# Side-chain replacements in a minibinder designed against PrtN

Target, the Acinetobacter pyocin activator protein PrtN (possibly a single domain of it): MLTDLTTSDYLFLKYRSVHIKLEDVVKEYYPNLNKENMLTRARQQRFPFTCFRIDESQKGAFFVNLHELAEVIDDIYRIQYSIFQNKVQKAIKAS

Starting binder, 94 residues in three helices: HLSEEEKEEEEEEINEVYEIALQLMMALYYLNRAVGDNLKGKAIIVKMKIAVFQMLLKAIEDNPDYQDQREYVRMRIAQLQAELAMLEAQIAAQ

The site comprised the target's N-terminal loop (Leu2 to Thr6), the following helix (Ser8 to Lys14), the stretch from Arg16 to His19, and Leu66 and His67 on a later helix. All structures and binding outcomes came from computation, and none was measured. Every replacement was made in the binder, and each variant was built from and compared with the incumbent, the best design up to that point.

## The target's helix and flanking loops

The first variant was Tyr18Glu/Asn32His/Val73Trp. Tyr18 had rested on target Phe12, Leu13 and Arg16, Asn32 had engaged target Thr3 and Asp4, and Val73 had touched Phe12. The predicted interaction lost much of its strength, and no reliable bound arrangement emerged. A charge on the hydrophobic patch or crowding by tryptophan could have been responsible.

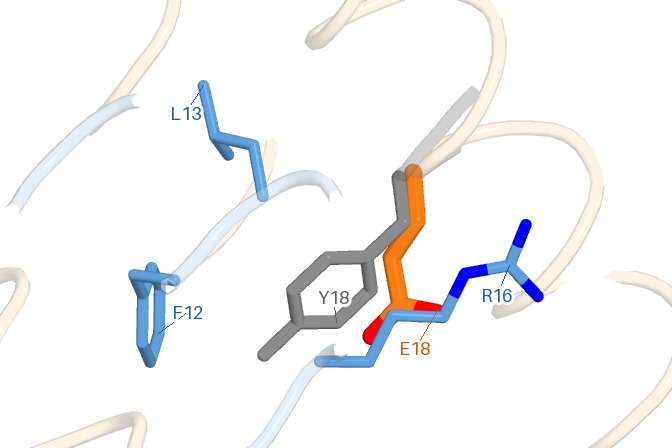
Tyr18Glu overlaid on the incumbent's pose near target Phe12, Leu13 and Arg16, with the old side chain gray, the new one orange and target residues blue. Throughout, dashed lines are the polar contacts of just the one model drawn; only those that persist from model to model count as bonds in the text.

Tyr18Ile/Val46Ala changed the same tyrosine and a valine that grazed target Thr3. For predicted binding, the pair was detrimental. Ile18 kept target Leu13 and Arg16 but missed Phe12, and Ala46 made no lasting contact. A short, branched side chain probably could not span the surface that the ring had covered.

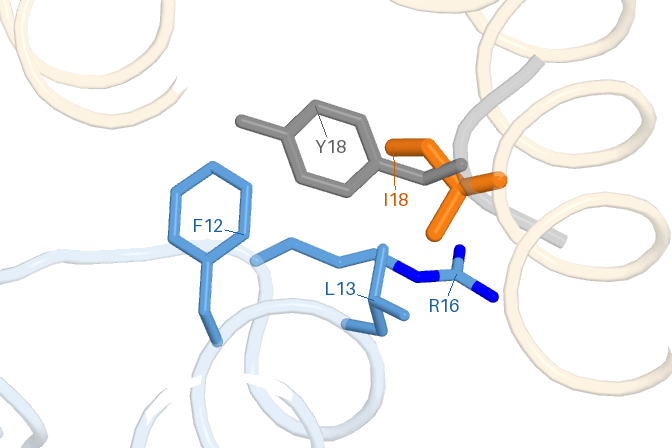
Tyr18Ile with target Phe12, Leu13 and Arg16.

Gln69Glu/Arg76Phe/Glu83Arg altered helix 3. Gln69 had touched target Phe12 and hydrogen-bonded to the Arg16 backbone, Arg76 had formed a salt bridge with target Asp9, and Glu83 had engaged target Leu2 and Thr3. Incorporating these was predicted to reduce affinity sharply, leaving no dependable pose. Phenylalanine cannot form the salt bridge, and glutamate cannot ordinarily donate a hydrogen bond, so either loss may have mattered.

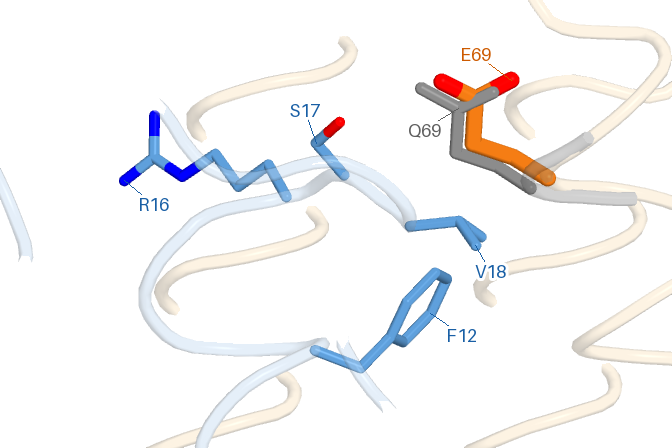
Gln69Glu overlaid on the incumbent's pose near target Phe12, Arg16, Ser17 and Val18.

Tyr29Gln/Lys42Leu/Glu83Lys replaced residues lying against target Leu5, Thr3 (lightly) and Leu2/Thr3, respectively. The binder was expected to engage the target as before. Gln29 only brushed target Asp4 and Leu5, and the other new side chains made no steady contact, suggesting that these N-terminal contacts contributed little.

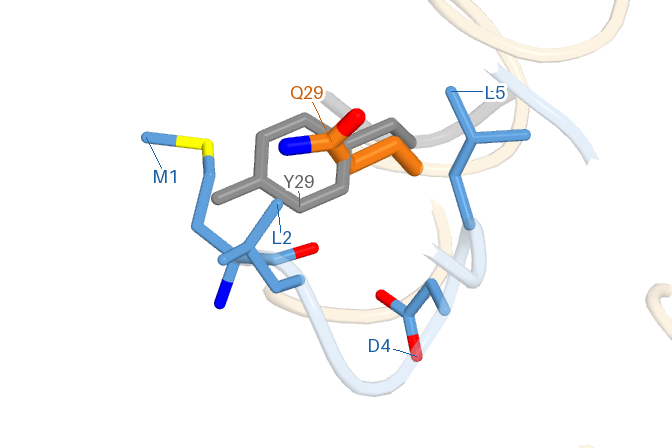
Tyr29Gln with target Met1, Leu2, Asp4 and Leu5.

In Glu19Gln/Met26Thr/Tyr72Leu, the original glutamate had paired with target Arg16 and the methionine had skimmed target Leu5 and Tyr10. Tyr72 had hydrogen-bonded to target Ser8 and Asp9, backbone included, while lying against Phe12, Leu66 and His67. The modelled interaction was far weaker than the incumbent's, and its geometry was uncertain. Leucine offers neither a ring nor a hydroxyl, making position 72 a plausible cause.

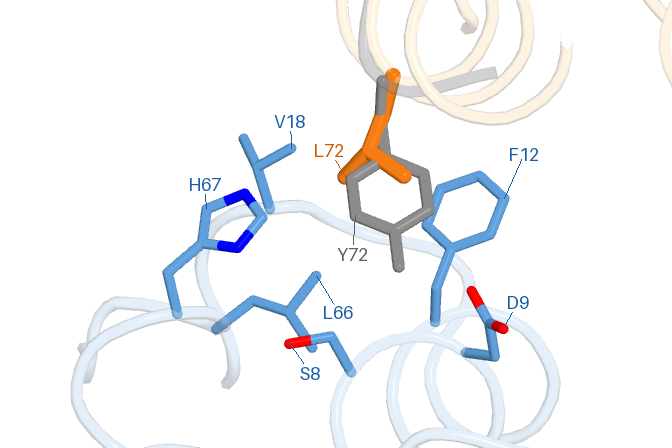
Tyr72Leu with target Ser8, Asp9, Phe12, Val18, Leu66 and His67.

Tyr18Phe/Met26Leu removed the hydroxyl from the ring on target Phe12, Leu13 and Arg16 and replaced the methionine near target Leu5 and Tyr10. This was beneficial for predicted binding, and the variant became the incumbent. Phe18 kept the tyrosine's partners, Leu26 grazed Leu5, and binder Leu22 reached target Lys14. A less polar ring may have suited the patch, although the replacements were not separated. The salt bridge from binder Glu19 to Arg16 disappeared and was apparently dispensable.

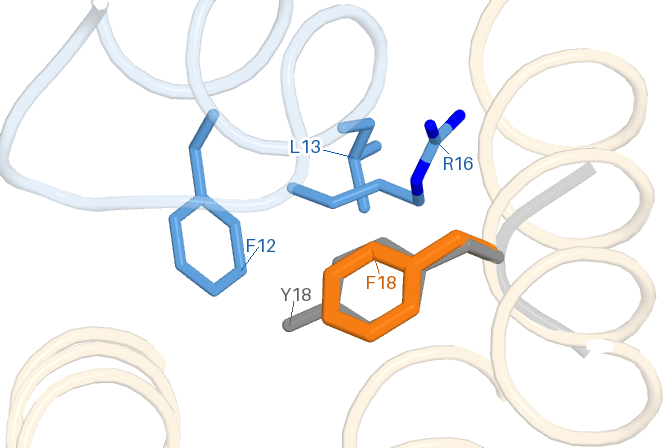
Tyr18Phe with target Phe12, Leu13 and Arg16.

## The target's N-terminal loop

Glu4Pro/Glu13Arg/Lys42Gln changed two glutamates without steady target contacts and the lysine bordering target Thr3. Incorporating them left computed affinity essentially unaltered. Pro4 and Arg13 stayed clear of the target and Gln42 merely brushed target Met1, consistent with peripheral positions.

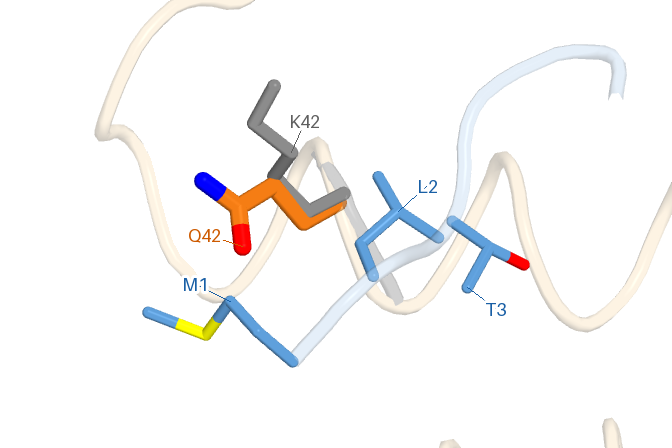
Lys42Gln with target Met1, Leu2 and Thr3.

Asn15Gln/Glu83Ser replaced an asparagine hydrogen-bonded to target Arg16 and a glutamate resting on target Leu2. The model had this binder associating about as readily as the incumbent. Gln15 lay against Arg16 without the hydrogen bond, and Ser83 just reached target Met1. Neither lost interaction appeared essential.

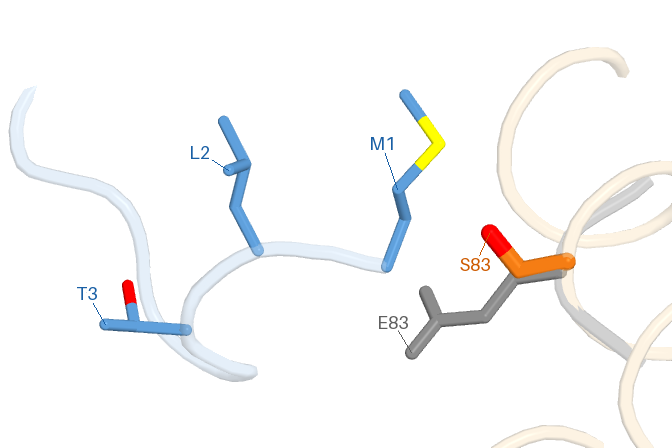
Glu83Ser with target Met1, Leu2 and Thr3.

Asn32Ala/Lys49Gln/Glu83Asp followed. Asn32 and Lys49 had both hydrogen-bonded to target Thr3 and Asp4, the lysine through their backbone, and Glu83 had touched target Leu2. The predicted interaction gained strength, and all three replacements were carried forward. Ala32 only grazed Thr3, Gln49 kept the Thr3 backbone bond, and Asp83 stayed on Leu2. Binder Met25 and Leu26 now packed against target Leu5, and binder Ile45 against Thr3. Smaller side chains may have let the loop settle closer, but no single replacement could be credited.

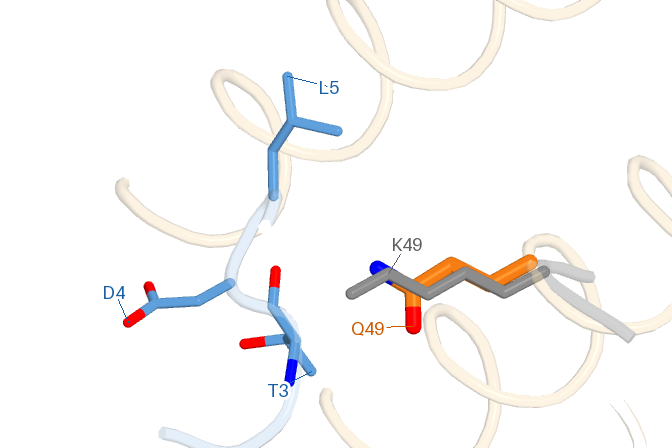
Lys49Gln with target Thr3, Asp4 and Leu5.

## Around target Phe12, Val18 and Asp9

Ala32Ser/Asp68Leu/Val73Ala altered residues touching target Thr3 (faintly), Val18 and Phe12, respectively. The combination was neutral for predicted binding. Ser32 and Leu68 kept those contacts, whereas Ala73 left Phe12. Binder Leu56 packed onto Phe12 and binder Ala21 onto target Leu13, perhaps compensating.

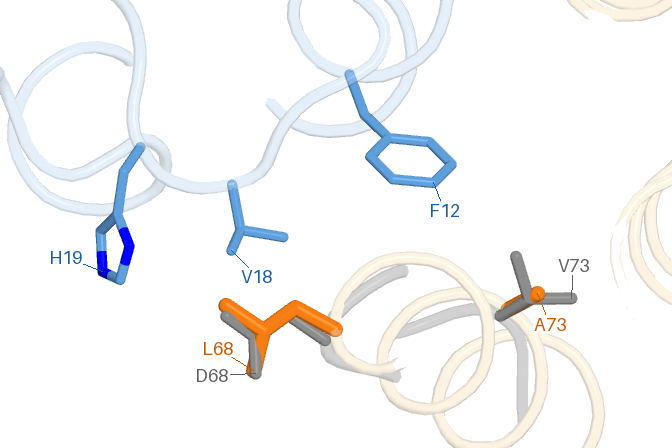
Asp68Leu and Val73Ala with target Phe12, Val18 and His19.

Gln69Val/Tyr72Met/Leu87Gln replaced the glutamine bonded to the target's Arg16 backbone, the tyrosine bonded to target Ser8 and Asp9, and a leucine on target Leu2. Computed affinity fell steeply, and the binder could not be placed with confidence. Neither valine nor methionine could be expected to reproduce those hydrogen bonds, a likely part of the cost.

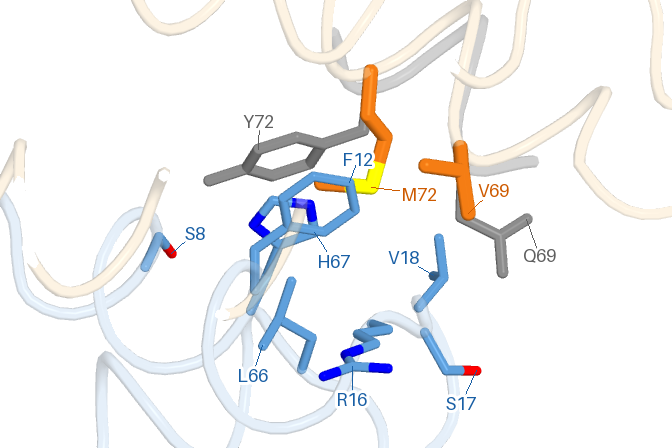
Tyr72Met and Gln69Val with target Ser8, Phe12, Arg16, Ser17, Val18, Leu66 and His67.

Asn15Asp/Leu26Thr/Tyr72Ser changed the residues on target Arg16 and Leu5, along with the tyrosine reaching from target Ser8 and Asp9 to Phe12, Val18, Leu66 and His67. The binder was predicted to associate far less readily. Asp15 gained a salt bridge with Arg16, but Thr26 loosened from Leu5 and Ser72 retained only Phe12. A hydroxyl without the ring's reach seemed insufficient, though threonine may have shared the blame.

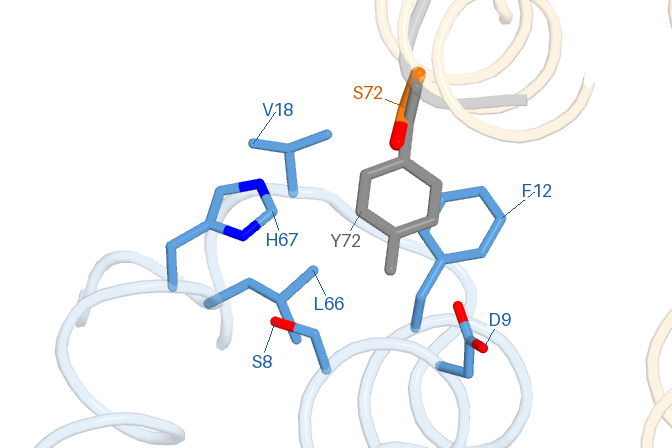
Tyr72Ser with target Ser8, Asp9, Phe12, Val18, Leu66 and His67.

Glu8Lys/Asp68Leu combined a charge reversal away from the interface with replacement of the aspartate on target Val18. The modelled interaction kept the incumbent's strength. Lys8 found no partner and Leu68 still met Val18, so added hydrophobicity at this edge apparently offered little.

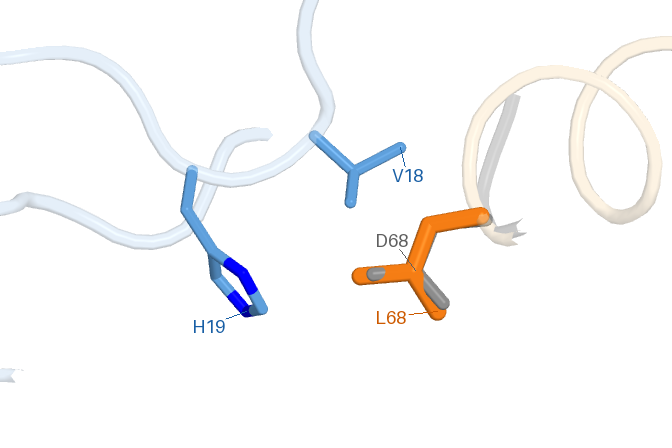
Asp68Leu with target Val18 and His19.

Arg76His/Asp83Gln replaced the arginine paired with target Asp9 and the aspartate on target Leu2. The effect on predicted binding was detrimental. His76 hydrogen-bonded to Asp9 without a salt bridge, Gln83 lost Leu2, and binder Ile45 and Gln49 released target Thr3. Because position 83 had tolerated losing its contact before, the shorter, largely uncharged histidine was the likelier cause.

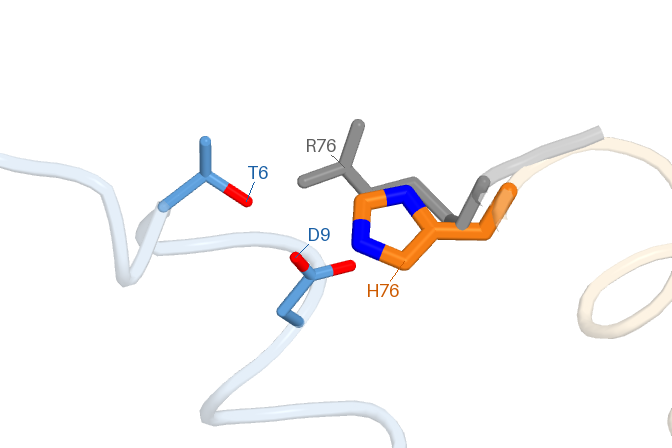
Arg76His with target Thr6 and Asp9.

## Around target Leu13 and its neighbors

Phe18Lys/Ala21Arg replaced the ring on target Phe12, Leu13 and Arg16 and an alanine at the edge of Leu13. Incorporating both was predicted to reduce affinity greatly, and no convincing complex formed. Positive charges probably fitted poorly over hydrophobic residues and beside the target's arginine.

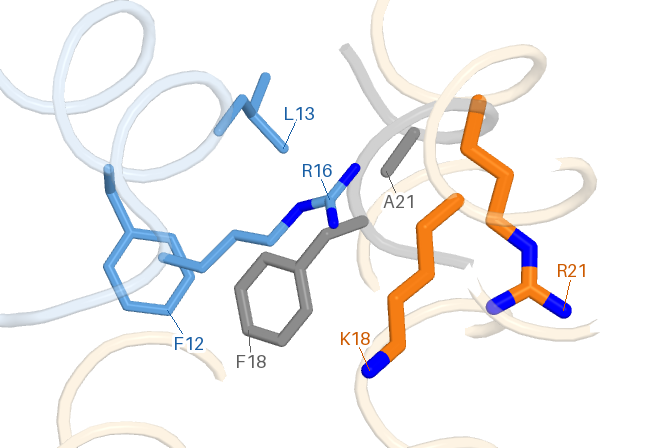
Phe18Lys and Ala21Arg with target Phe12, Leu13 and Arg16.

Asp68Glu/Val73Ala revisited the residues on target Val18 and Phe12. The binder was expected to associate much as before. Glu68 kept Val18 and added a hydrogen bond to target His19. Ala73 again left Phe12, which binder Phe53 and Leu56 took up, suggesting that neighbors could cover for the valine.

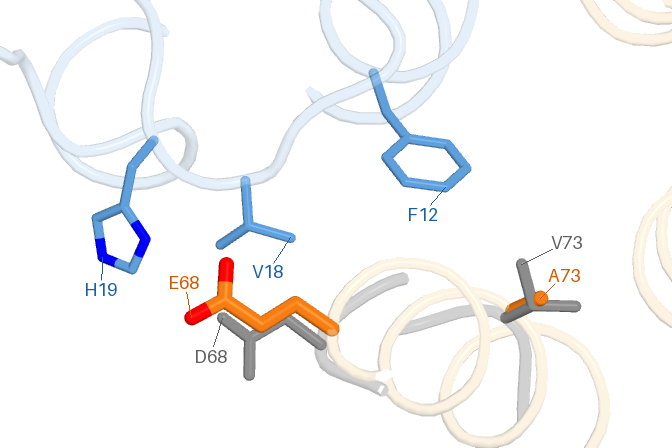
Asp68Glu and Val73Ala with target Phe12, Val18 and His19.

In Leu22Asp/Gln49Tyr, the leucine had spanned target Tyr10, Leu13 and Lys14, and the glutamine had bonded to the target's Thr3 backbone. The computed interaction lost a great deal of strength. Asp22 kept only Leu13. Tyr49 shifted to target Asp4 and the Leu5 backbone, while binder Leu26, Lys42 and Ile45 lost their hold on that loop. Both a carboxylate against Leu13 and added bulk beside the loop were plausible penalties.

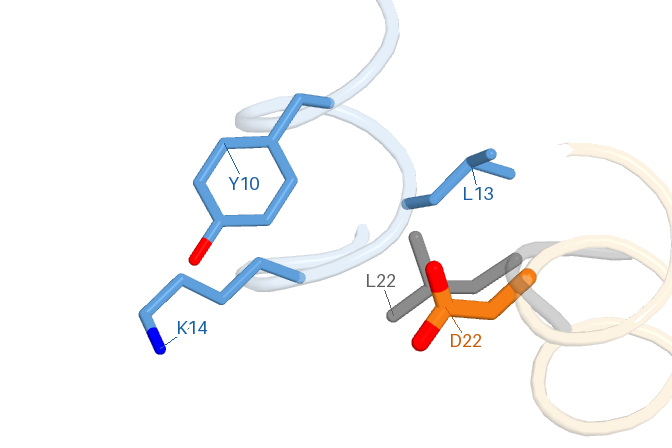
Leu22Asp with target Tyr10, Leu13 and Lys14.

Phe18Glu/Leu56His changed the ring on target Phe12, Leu13 and Arg16 and a leucine lightly touching the first two. The pair was strongly detrimental to predicted binding. Glu18 touched only Arg16, and His56 lay against Phe12. Binder Glu19 regained its salt bridge with Arg16 as binder Asn15 withdrew. Charge pairing apparently could not replace aromatic coverage of the patch.

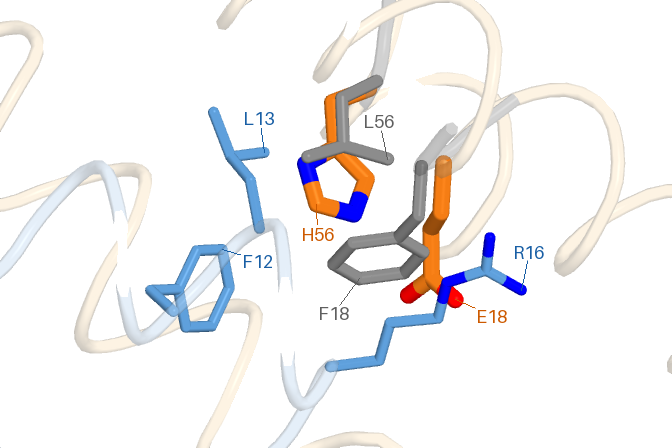
Phe18Glu and Leu56His with target Phe12, Leu13 and Arg16.

Ala21Leu/Phe53Met replaced the alanine bordering target Leu13 and the phenylalanine on target Asp9. Modelled affinity dropped markedly. Both new residues kept the same partners, although binder Leu26 moved from target Leu5 to Tyr10 and binder Ile45 left target Thr3. The contacts did not explain so large a loss; disturbed packing between the binder's helices was one possibility.

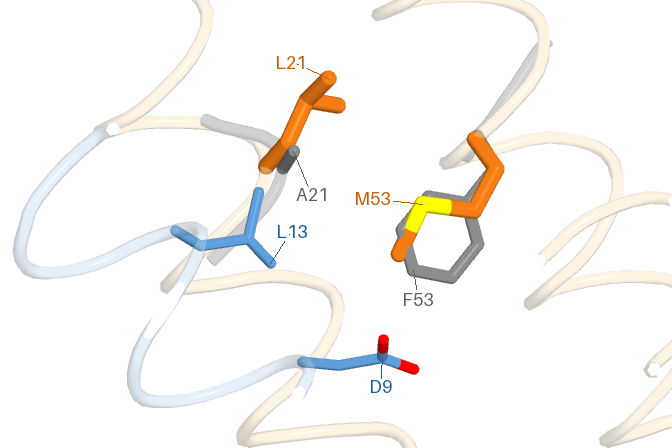
Phe53Met and Ala21Leu with target Asp9 and Leu13.

## The complex and its requirements

The best design carried Tyr18Phe/Met26Leu/Asn32Ala/Lys49Gln/Glu83Asp. It was predicted to bind better than the starting design, with a confidently modelled interface.

Final binder: HLSEEEKEEEEEEINEVFEIALQLMLALYYLARAVGDNLKGKAIIVKMQIAVFQMLLKAIEDNPDYQDQREYVRMRIAQLQADLAMLEAQIAAQ

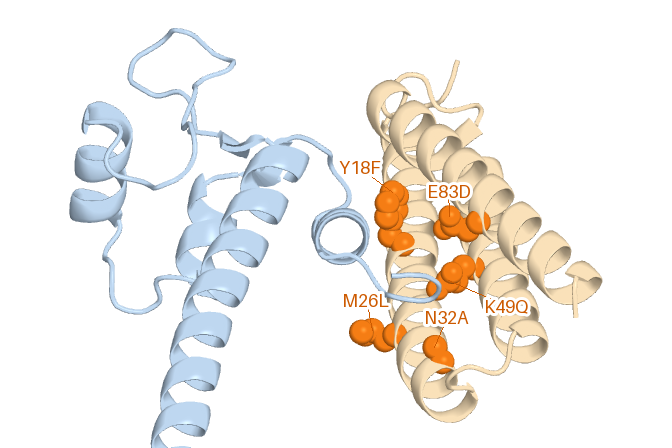
The final complex, with the target pale blue, the binder pale orange and side chains that differ from the start as orange spheres.

Replacements were always tested in groups, so preferences at single positions remained inferences. The predictions favored hydrophobic coverage of target Phe12 and Leu13, with an aromatic ring at binder position 18, preferably phenylalanine, and leucine at 22. On helix 3 they favored keeping Tyr72, which combined broad packing with hydrogen bonds to target Ser8 and Asp9, Arg76 as the counter-charge to Asp9, and Gln69 for the target's Arg16 backbone. Along the target's N-terminal loop they favored leucine at binder position 26, a small residue at 32, glutamine at 49 and aspartate at 83, although 83 seemed permissive. Binder positions 42 and 68 tolerated varied chemistry, and 73 accepted alanine.

The predictions argued against charges at binder positions 18 and 22, giving up the tyrosine at 72, and weakening the salt bridge at 76. They also gave reason for caution with larger residues at 21, 49 and 73 and with removing the ring at 53. Salt bridges to target Arg16 did not make up for lost aromatic packing.